# Interface variants of an antibody Fv designed against thioredoxin

Target, thioredoxin from Mycoplasmatota: MLKELNKEQVLQEIQTGKPKLLVFYAQWCGPCRMYKSSLEEIASKDGLDVLRVDIDAHKEFAGEAGVQSIPFSQVYNNGKLVKQFTGFKPYEVLKQDVQEILK

Starting Fv, with the heavy chain (HC) and light chain (LC) each numbered sequentially: VH: EVQLVESGAEVKKPGSSVKVSCKASGYTFTDYDMHWVRQAPGQGLEWMGGIIIGLDKAYYAQKFQGRVTITADESTSTAYMELSSLRSEDTAVYYCARFVDDLHYYFDVWGQGTTVTVSS VL: QSALTQPASVSGSLGQSVTISCTGTSSDFKNLRLVSWYQQHPGKAPNLMIYESFRGSGVSNRFSGSKSGNTASLTISGLQAEDEADYYCSSRGLSPEIVFGGGTKLTVL

Co-folded model of the target and the binder:
Amino acid sequence: MLKELNKEQVLQEIQTGKPKLLVFYAQWCGPCRMYKSSLEEIASKDGLDVLRVDIDAHKEFAGEAGVQSIPFSQVYNNGKLVKQFTGFKPYEVLKQDVQEILK
Amino acid sequence: EVQLVESGAEVKKPGSSVKVSCKASGYTFTDYDMHWVRQAPGQGLEWMGGIIIGLDKAYYAQKFQGRVTITADESTSTAYMELSSLRSEDTAVYYCARFVDDLHYYFDVWGQGTTVTVSS
Amino acid sequence: QSALTQPASVSGSLGQSVTISCTGTSSDFKNLRLVSWYQQHPGKAPNLMIYESFRGSGVSNRFSGSKSGNTASLTISGLQAEDEADYYCSSRGLSPEIVFGGGTKLTVL
């Protein structure tokens, strides 16, 4: 399922070394709301851990992560950032973009 | 086919409130956001706030926080903007505008504008 | 002051092209995101012309939009008398606030 996390919790999740999809978003962001459906689908169908950070609640962390546009996605594997991108992705596109870490 | 029709012109005294309505037709009201933009005489456009109708959640420009309330009534497809503690500098034309926020964000349909005059 | 700066006025002759700039002036607008452009004739409501590189419904292909870094541009080719109007850019940073530029009066000579 999607987890709503702060910086410390995100870092702990990344340190497990398991694949993570970290998403920075805001409630007022229309594309972010569309993206949530894709995130729920990849979490349920493909077992990907999805971590969400509300930029209004975590401004400093968003700044440190280099967020300049939302939604903003970072893919972690083995504790390392391996990919990042901006914008909404439908489930099928998202799955293709991260398929290498899904097994 | 898509129309936004605003309520009529208002003349108000300082310290009072005004509530402008915006009736939408020709589309599914809850699928879009509704925003309010004002324009003082001879001046540019100034965003006041907006409401995500499907979430019943409003956001306001910092300048107007505490004085403006934006609401919507789904049953009548009507949005409202209420501005309190009116001053002479609030004299302006008030527009409602349909806001698209899916892959791009822009105001695609505008009301005709409501003139609000604040004078003693 | 607006976080989006436009020239106060621009002029061009019938049949020529003009470009109206919109420049981000704050940290939230150092790299402009999505930009839209509106035309307003005197006494009328604004009308959507451009959002990013797309034209609004019914808008002539004489209007085009581009963006680079902190500056967006509206280009109007083949100027006609009816293009004489005020033009506003708009954008949003990482907050719910939507910002309009101060507006540019286009005069067609």
């Amino acid at each position: 399922m999607l987890k709503e996390l702060n910086k410390e919790q995100v870092l702990q999740e990344i340190q497990t070394g398991k694949p993570k999809l970290l998403v920075f978003y805001a409630q007022w962001c229309g594309p972010c709301r569309m993206y949530k459906s894709s995130l729920e689908e990849i979490a349920s169908k493909d077992g990907l851990d999805v971590l969400r950070v509300d930029i209004d609640a975590h401004k400093e962390f968003a700044g440190e992560a280099g967020v300049q546009s939302i939604p903003f996605s970072q893919v972690y594997n083995n504790g390392k950032l391996v990919k990042q991108f901006t914008g909404f992705k439908p489930y099928e596109v998202l799955k293709q973009d991260v398929q290498e870490i899904l097994k | 086919e898509v129309q936004l029709v605003e309520s009529g012109a208002e003349v108000k005294k300082p310290g009072s409130s005004v509530k402008v309505s915006c009736k939408a037709s020709g589309y599914t009201f809850t699928d879009y956001d509704m925003h309010w933009v004002r324009q003082a005489p001879g001046q540019g456009l100034e965003w006041m706030g907006g409401i995500i109708i499907g979430l019943d959640k409003a956001y306001y420009a910092q300048k107007f926080q505490g004085r403006v309330t934006i609401t919507a009534d789904e049953s009548t497809s009507t949005a409202y903007m209420e501005l309190s503690s009116l001053r002479s500098e609030d004299t302006a034309v008030y527009y409602c505008a349909r806001f698209v926020d899916d892959l791009h964000y822009y105001f695609d349909v505008w009301g005709q504008g409501t003139t609000v005059t604040v004078s003693s | 002051q607006s976080a989006l700066t436009q020239p106060a006025s621009v002029s061009g002759s019938l049949g020529q092209s003009v470009t109206i700039s919109c420049t981000g002036t704050s940290s939230d607008f150092k790299n402009l995101r999505l930009v839209s452009w509106y035309q307003q004739h005197p006494g009328k409501a604004p009308n959507l012309m451009i959002y990013e590189s797309f034209r609004g419904s019914g808008v002539s292909n004489r209007f085009s939009g581009s963006k680079s870094g902190n500056t967006a541009s509206l280009t109007i080719s083949g100027l006609q008398a009816e293009d004489e109007a005020d033009y506003y850019c708009s954008s949003r940073g990482l907050s719910p606030e939507i910002v309009f530029g101060g507006g540019t009066k286009l005069t067609v000579l």

All structures and effects on binding were predicted computationally, and none was measured by experiment.

## The CDR3 loops and the surface around target Trp28

Trial 1 combined phenylalanine in place of HC Leu103 with serine in place of LC Leu94. The variant was predicted to bind far more weakly than the reference (the best design so far, here the starting Fv). HC Leu103 had rested against target Phe88, and LC Leu94 against target Ile55, Val67, Gln68, Ser69 and Ile70. The variant could not be placed reliably. Serine probably covered this partly hydrophobic patch poorly, although the edits were not separated.

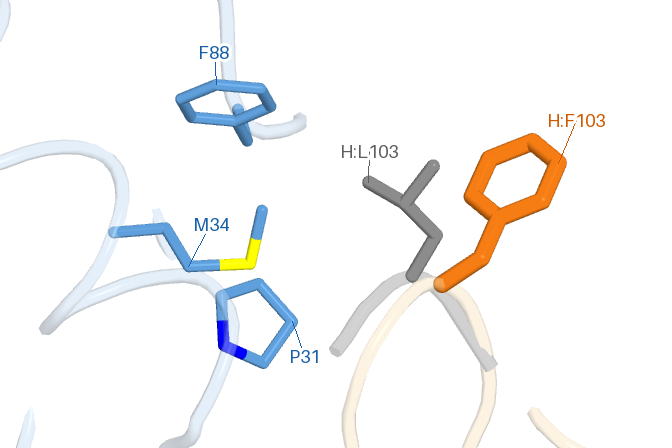
Phenylalanine (orange) in place of HC Leu103 (gray), overlaid on the reference pose near target Pro31, Met34 and Phe88 (blue). The close-ups each come from a single predicted structure, whose polar contacts are dashed; the text counts only contacts that most of the models share.

In trial 2, glutamine in place of LC Ser95 and leucine in place of LC Pro96 together appeared to strongly disfavor predicted binding. In CDR-L3, the proline had lain against target Trp28, which the serine only grazed. No dependable binding mode emerged for the variant. Proline restrains a loop while offering a nonpolar ring, and both properties may have been missed.

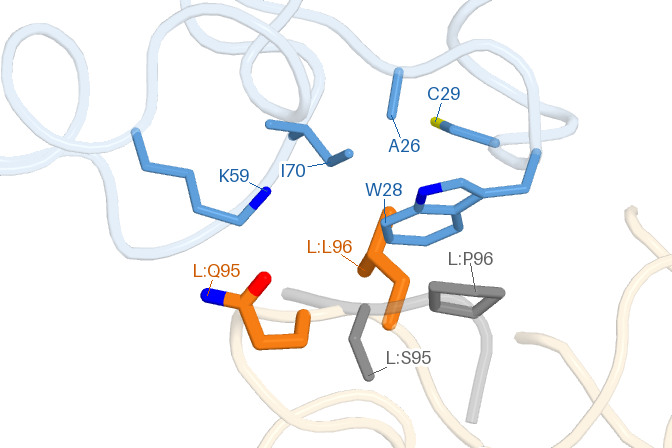
Glutamine in place of LC Ser95 and leucine in place of LC Pro96, overlaid on the reference pose near target Trp28, Cys29 and Ile70.

The model for trial 3 suggested that asparagine in place of LC Arg33, with tyrosine in place of LC Ser95, severely hindered recognition. The CDR-L1 arginine had hydrogen-bonded to the backbone of target Gln68 and touched target Ser69. The variant's position was uncertain. Shorter reach at LC position 33 or crowding by tyrosine beside target Trp28 could have been responsible.

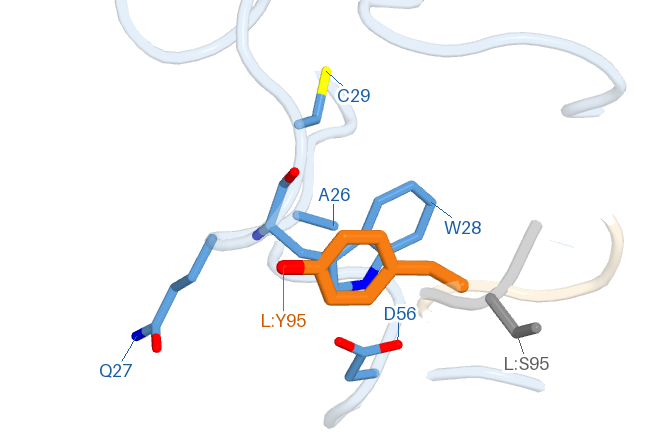
Tyrosine in place of LC Ser95, overlaid on the reference pose near target Gln27, Trp28 and Asp56.

With lysine in place of LC Arg92, the trial 4 variant was predicted to bind more weakly than the reference. The arginine, in CDR-L3, had leaned on target Trp28, whereas no contacts could be assigned reliably to lysine. Positive charge alone therefore seemed insufficient, perhaps because a flat guanidinium group suits an indole ring better than an amine does.

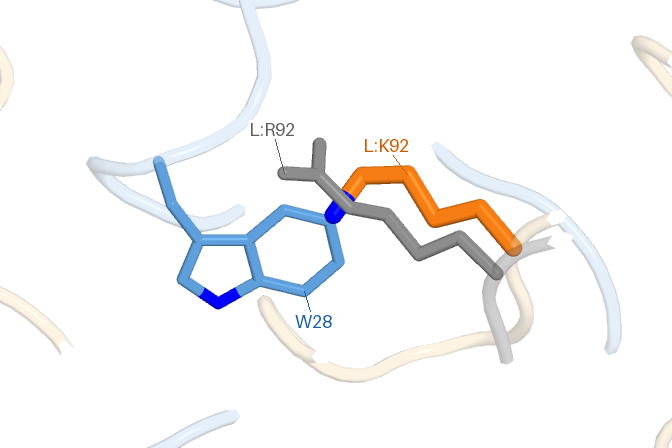
Lysine in place of LC Arg92, beside target Trp28.

Taken on its own, valine in place of LC Arg92 appeared to strongly disfavor modelled binding in trial 5. No well-defined complex was obtained. The short, branched side chain probably could not reach target Trp28 as arginine had.

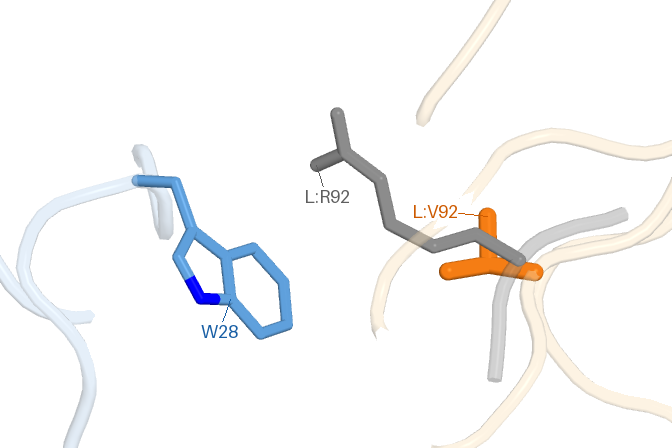
Valine in place of LC Arg92, overlaid on the reference pose beside target Trp28.

For trial 6, the model suggested that glutamine in place of both HC Tyr59 and HC Asp101 greatly hindered recognition. The CDR-H2 tyrosine had contacted target Trp28, and the CDR-H3 aspartate had sat against target Gly30, hydrogen-bonded to its backbone. The variant had no convincing orientation on the target. Loss of the aromatic ring, the carboxylate or both may have mattered.

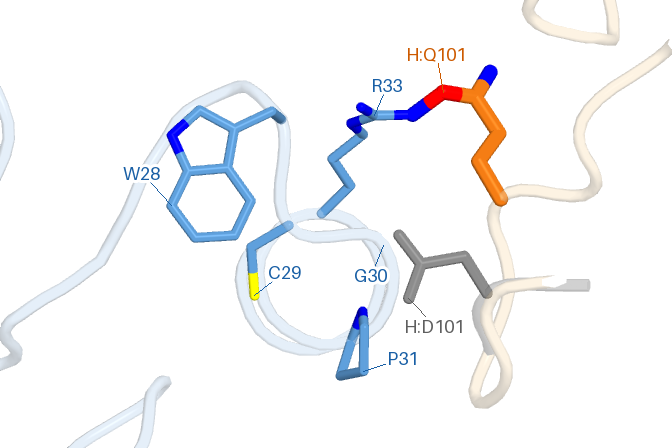
Glutamine in place of HC Asp101, near target Trp28, Gly30 and Pro31.

## CDR-L1 and the neighboring CDR3 loops

In trial 7, the variant with lysine in place of LC Arg33 was predicted to bind about as well as the reference, and was not retained. Lysine kept the contact with target Ser69 but lacked the hydrogen bond to the backbone of target Gln68. That bond seemed dispensable when a long, basic side chain remained.

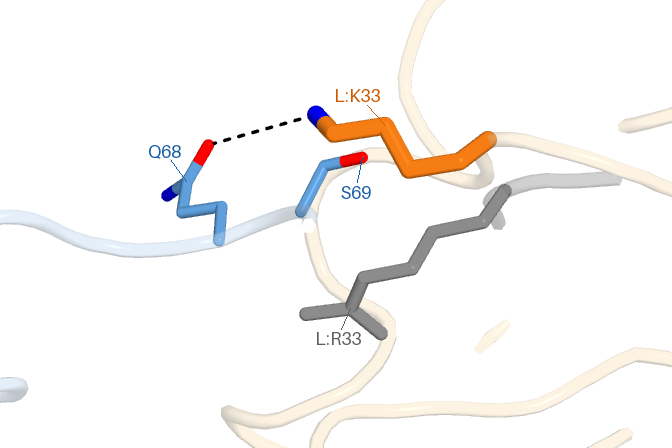
Lysine in place of LC Arg33, beside target Gln68 and Ser69.

By itself, aspartate in place of LC Pro96 appeared highly unfavorable to predicted binding in trial 8. The proline's contact with target Trp28 gave way to a poorly defined complex. Together with trial 2, this suggested that a compact, rigid ring suited the site better than a charged or more flexible residue.

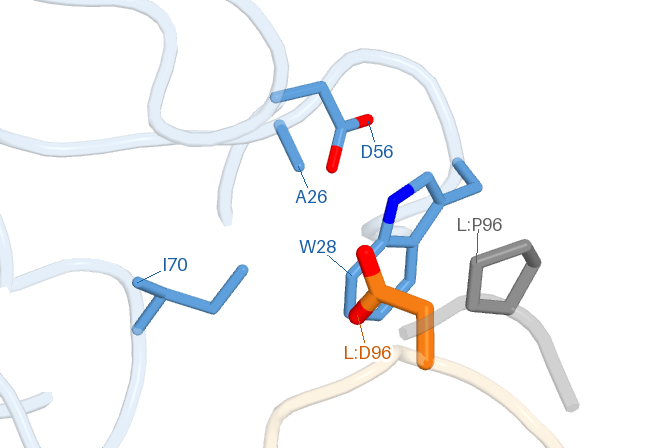
Aspartate in place of LC Pro96, overlaid on the reference pose near target Trp28, Asp56 and Ile70.

Modelling in trial 9 suggested that asparagine in place of HC Leu103, with lysine in place of LC Arg33, left recognition about the same. Like leucine, asparagine contacted target Phe88, but it also hydrogen-bonded to that residue's backbone and touched target Gly87. The lysine lay against target Gln68 and Ser69 without arginine's hydrogen bond. Elsewhere, HC Asp33 gained a salt bridge to target Arg33 and HC Asp101 reached target Pro31, while LC Leu94 lost target Ile70. Gains and losses may have cancelled, and the starting Fv remained the reference.

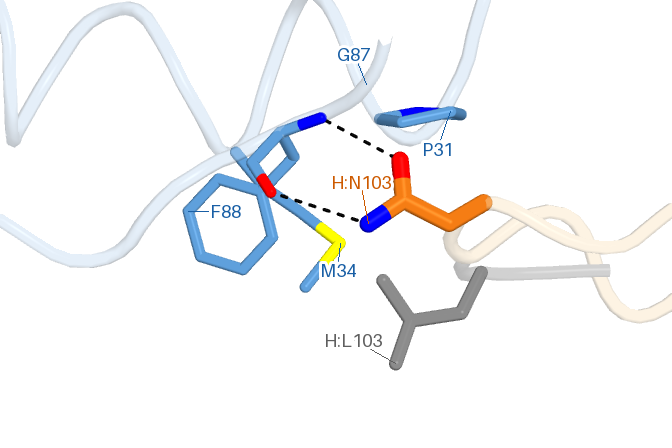
Asparagine in place of HC Leu103, near target Pro31, Met34, Gly87 and Phe88.

With leucine in place of LC Asn31, the trial 10 variant was predicted to bind more tightly and became the reference. The CDR-L1 asparagine had only brushed target Gln68, and leucine made no persistent contact with the target. The contacts did not explain the gain.

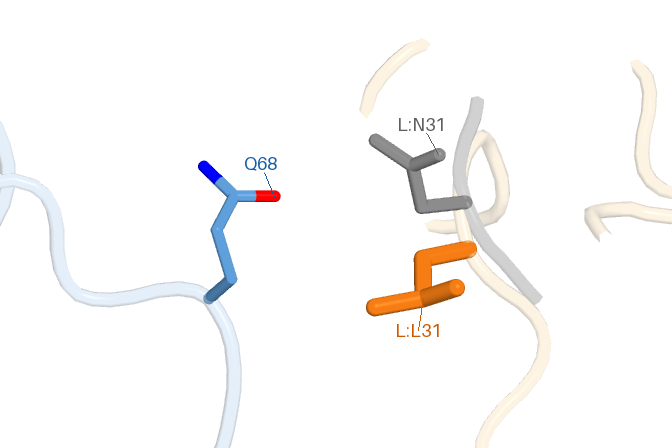
Leucine in place of LC Asn31, near target Gln68.

## CDR-H3 and the loops facing target Trp28 and Gly30

Taken alone, leucine in place of HC Phe99 appeared to favor predicted binding in trial 11, and was carried forward with LC Leu31. Neither side chain at this CDR-H3 position consistently touched the target. However, HC Asp33 formed a salt bridge with target Arg33, HC Lys57 met target Gln27, and LC Arg92 hydrogen-bonded to the backbone of target Trp28. The smaller residue may have acted indirectly, letting nearby loops settle against the target.

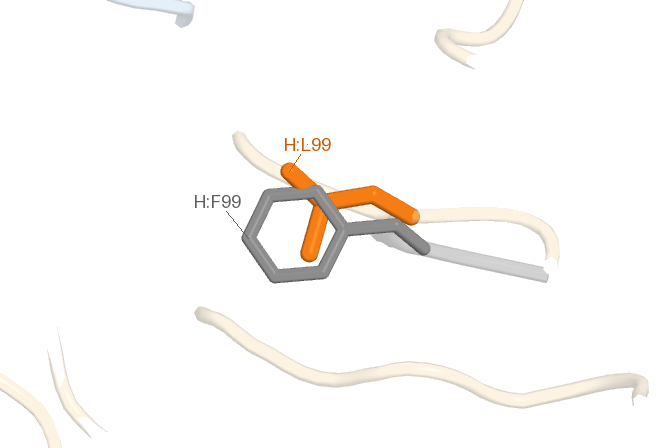
Leucine in place of HC Phe99, with no target residue close enough to be shown.

The model for trial 12 suggested that threonine in place of HC Ile52 severely hindered recognition. In the reference, this CDR-H2 isoleucine lay against target Trp28, whereas the variant could not be positioned with confidence. Threonine is also beta-branched but is smaller and carries a hydroxyl group, which was probably ill suited to a nonpolar contact.

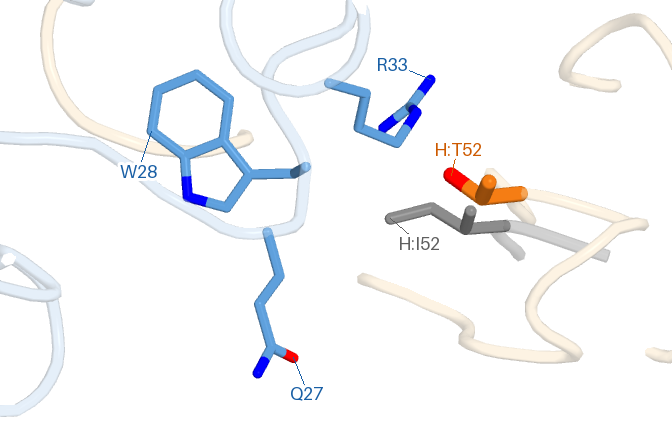
Threonine in place of HC Ile52, near target Gln27, Trp28 and Arg33.

The trial 13 variant, with tyrosine in place of HC Asp101 and leucine in place of LC Arg33, was predicted to bind far more weakly than the reference. Tyrosine still touched target Gly30 and also reached target Arg33, but lacked aspartate's bond to the glycine backbone. Leucine lost the bond to target Gln68 and made no lasting contact. Because trial 7 had tolerated loss of the latter bond, the missing carboxylate was a plausible cause, although leucine could also have contributed.

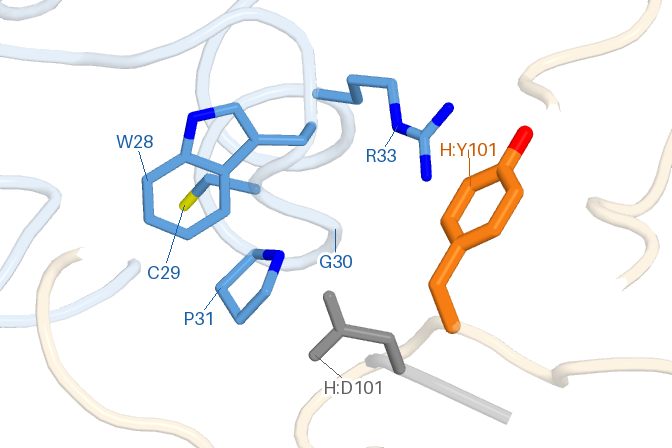
Tyrosine in place of HC Asp101, near target Gly30, Pro31 and Arg33.

In trial 14, histidine in place of LC Arg92 appeared on its own to strongly disfavor computed binding. The reference arginine both lay against target Trp28 and hydrogen-bonded to its backbone, while the variant yielded no reliable complex. Histidine is planar but shorter and mostly uncharged. With the lysine and valine results, this pointed to a need for arginine's combination of reach, shape and hydrogen-bond donors.

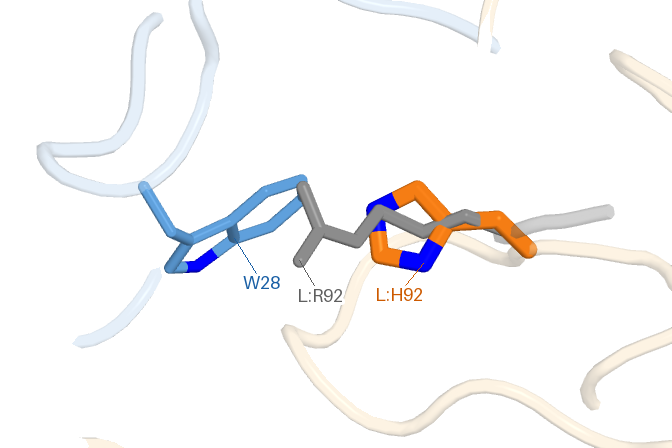
Histidine in place of LC Arg92, beside target Trp28.

## The HC loops near target Arg33 and Phe88

For trial 15, the model suggested that aspartate in place of HC Leu55 greatly impaired recognition. The CDR-H2 leucine had lightly touched target Gln27 and Arg33, and aspartate engaged neither, despite its charge complementing the arginine. HC Lys57 also lost target Gln27, and LC Arg33 exchanged its bond to target Gln68 for contact with target Ser69. An unpaired carboxylate may have unsettled the loop.

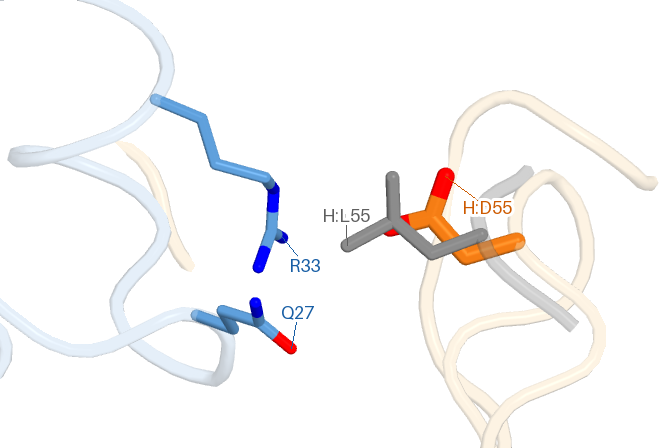
Aspartate in place of HC Leu55, near target Gln27 and Arg33.

With valine in place of HC Leu103, the trial 16 variant was expected to bind more weakly than the reference. Leucine had rested on target Phe88, which valine scarcely reached, although LC Arg33 gained contact with target Ser69. Since asparagine had seemed acceptable here, valine's branching next to the backbone may have mattered more than the loss of hydrophobic surface.

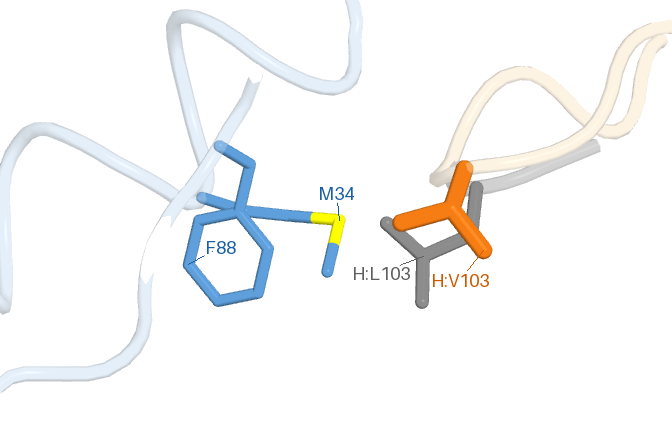
Valine in place of HC Leu103, near target Met34 and Phe88.

Taken together, valine in place of HC Ile52 and glycine in place of HC Leu103 appeared to favor predicted binding in trial 17, and both entered the reference. Valine contacted target Arg33, whereas isoleucine had contacted target Trp28. Glycine gave up target Phe88 and only grazed target Pro31, and HC Asp102 lost target Met34. These contacts did not account for the gain, and neither edit could be credited alone. Valine did preserve the nonpolar character that the similarly sized threonine had lacked.

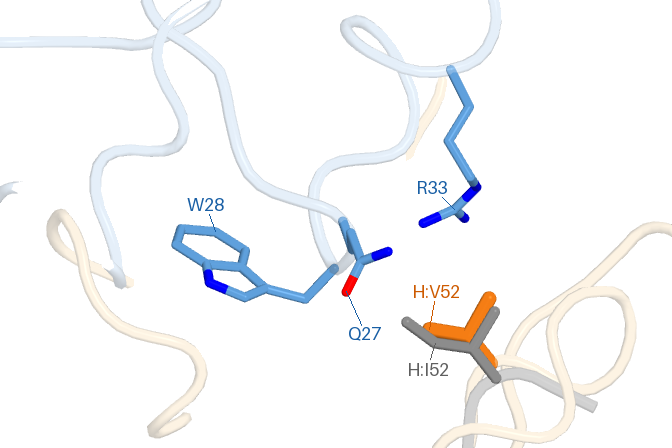
Valine in place of HC Ile52, near target Gln27, Trp28 and Arg33.

The model for trial 18 suggested that glutamate in place of HC Gly54, with leucine in place of HC Tyr105, enhanced recognition, and both edits were kept. The CDR-H2 glycine had made no stable contact, whereas glutamate formed a salt bridge with target Arg33. Neither residue at HC position 105 engaged the target steadily. The new charge pair offered the simplest explanation, but its contribution was not isolated.

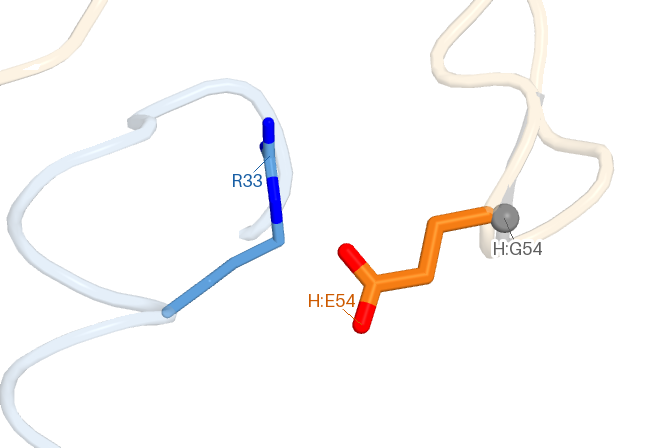
Glutamate in place of HC Gly54, beside target Arg33.

## The interface as a whole

The trial 18 variant was the best overall and was predicted to bind far more tightly than the starting Fv. It differed from the start by LC Leu31 and by HC Val52, Glu54, Leu99, Gly103 and Leu105.

Final Fv: VH: EVQLVESGAEVKKPGSSVKVSCKASGYTFTDYDMHWVRQAPGQGLEWMGGIVIELDKAYYAQKFQGRVTITADESTSTAYMELSSLRSEDTAVYYCARLVDDGHLYFDVWGQGTTVTVSS VL: QSALTQPASVSGSLGQSVTISCTGTSSDFKLLRLVSWYQQHPGKAPNLMIYESFRGSGVSNRFSGSKSGNTASLTISGLQAEDEADYYCSSRGLSPEIVFGGGTKLTVL

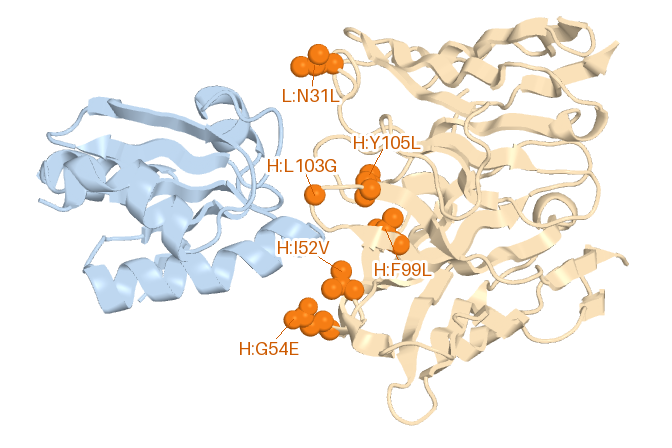
The final complex, with the target in pale blue, the Fv in pale orange and the side chains that differ from the start as orange spheres.

The predictions favored a binder that surrounded target Trp28 with an aromatic ring at HC position 59, arginine at LC position 92 and proline at LC position 96. In the confidently modelled final complex, target Arg33 was paired with the acidic HC Asp33 and Glu54 and flanked by the nonpolar HC Val52 and Leu55, while HC Lys57 met target Gln27. A short hydrogen-bond acceptor at HC position 101 seemed to suit the backbone of target Gly30, and leucine at LC position 94 the patch around target Ile55, Val67 and Ile70, although both were tested only in paired edits. Either arginine or lysine served at LC position 33, and contact with target Phe88 was dispensable. Leucine was favored at LC position 31 and HC position 99 without steady contact with the target.

The predictions argued against lysine, valine or histidine in place of LC Arg92, aspartate in place of LC Pro96 or HC Leu55, threonine at HC position 52 and valine at HC position 103. Near target Arg33, they supported an added acidic side chain only where it formed a salt bridge and left the neighboring nonpolar residues in place.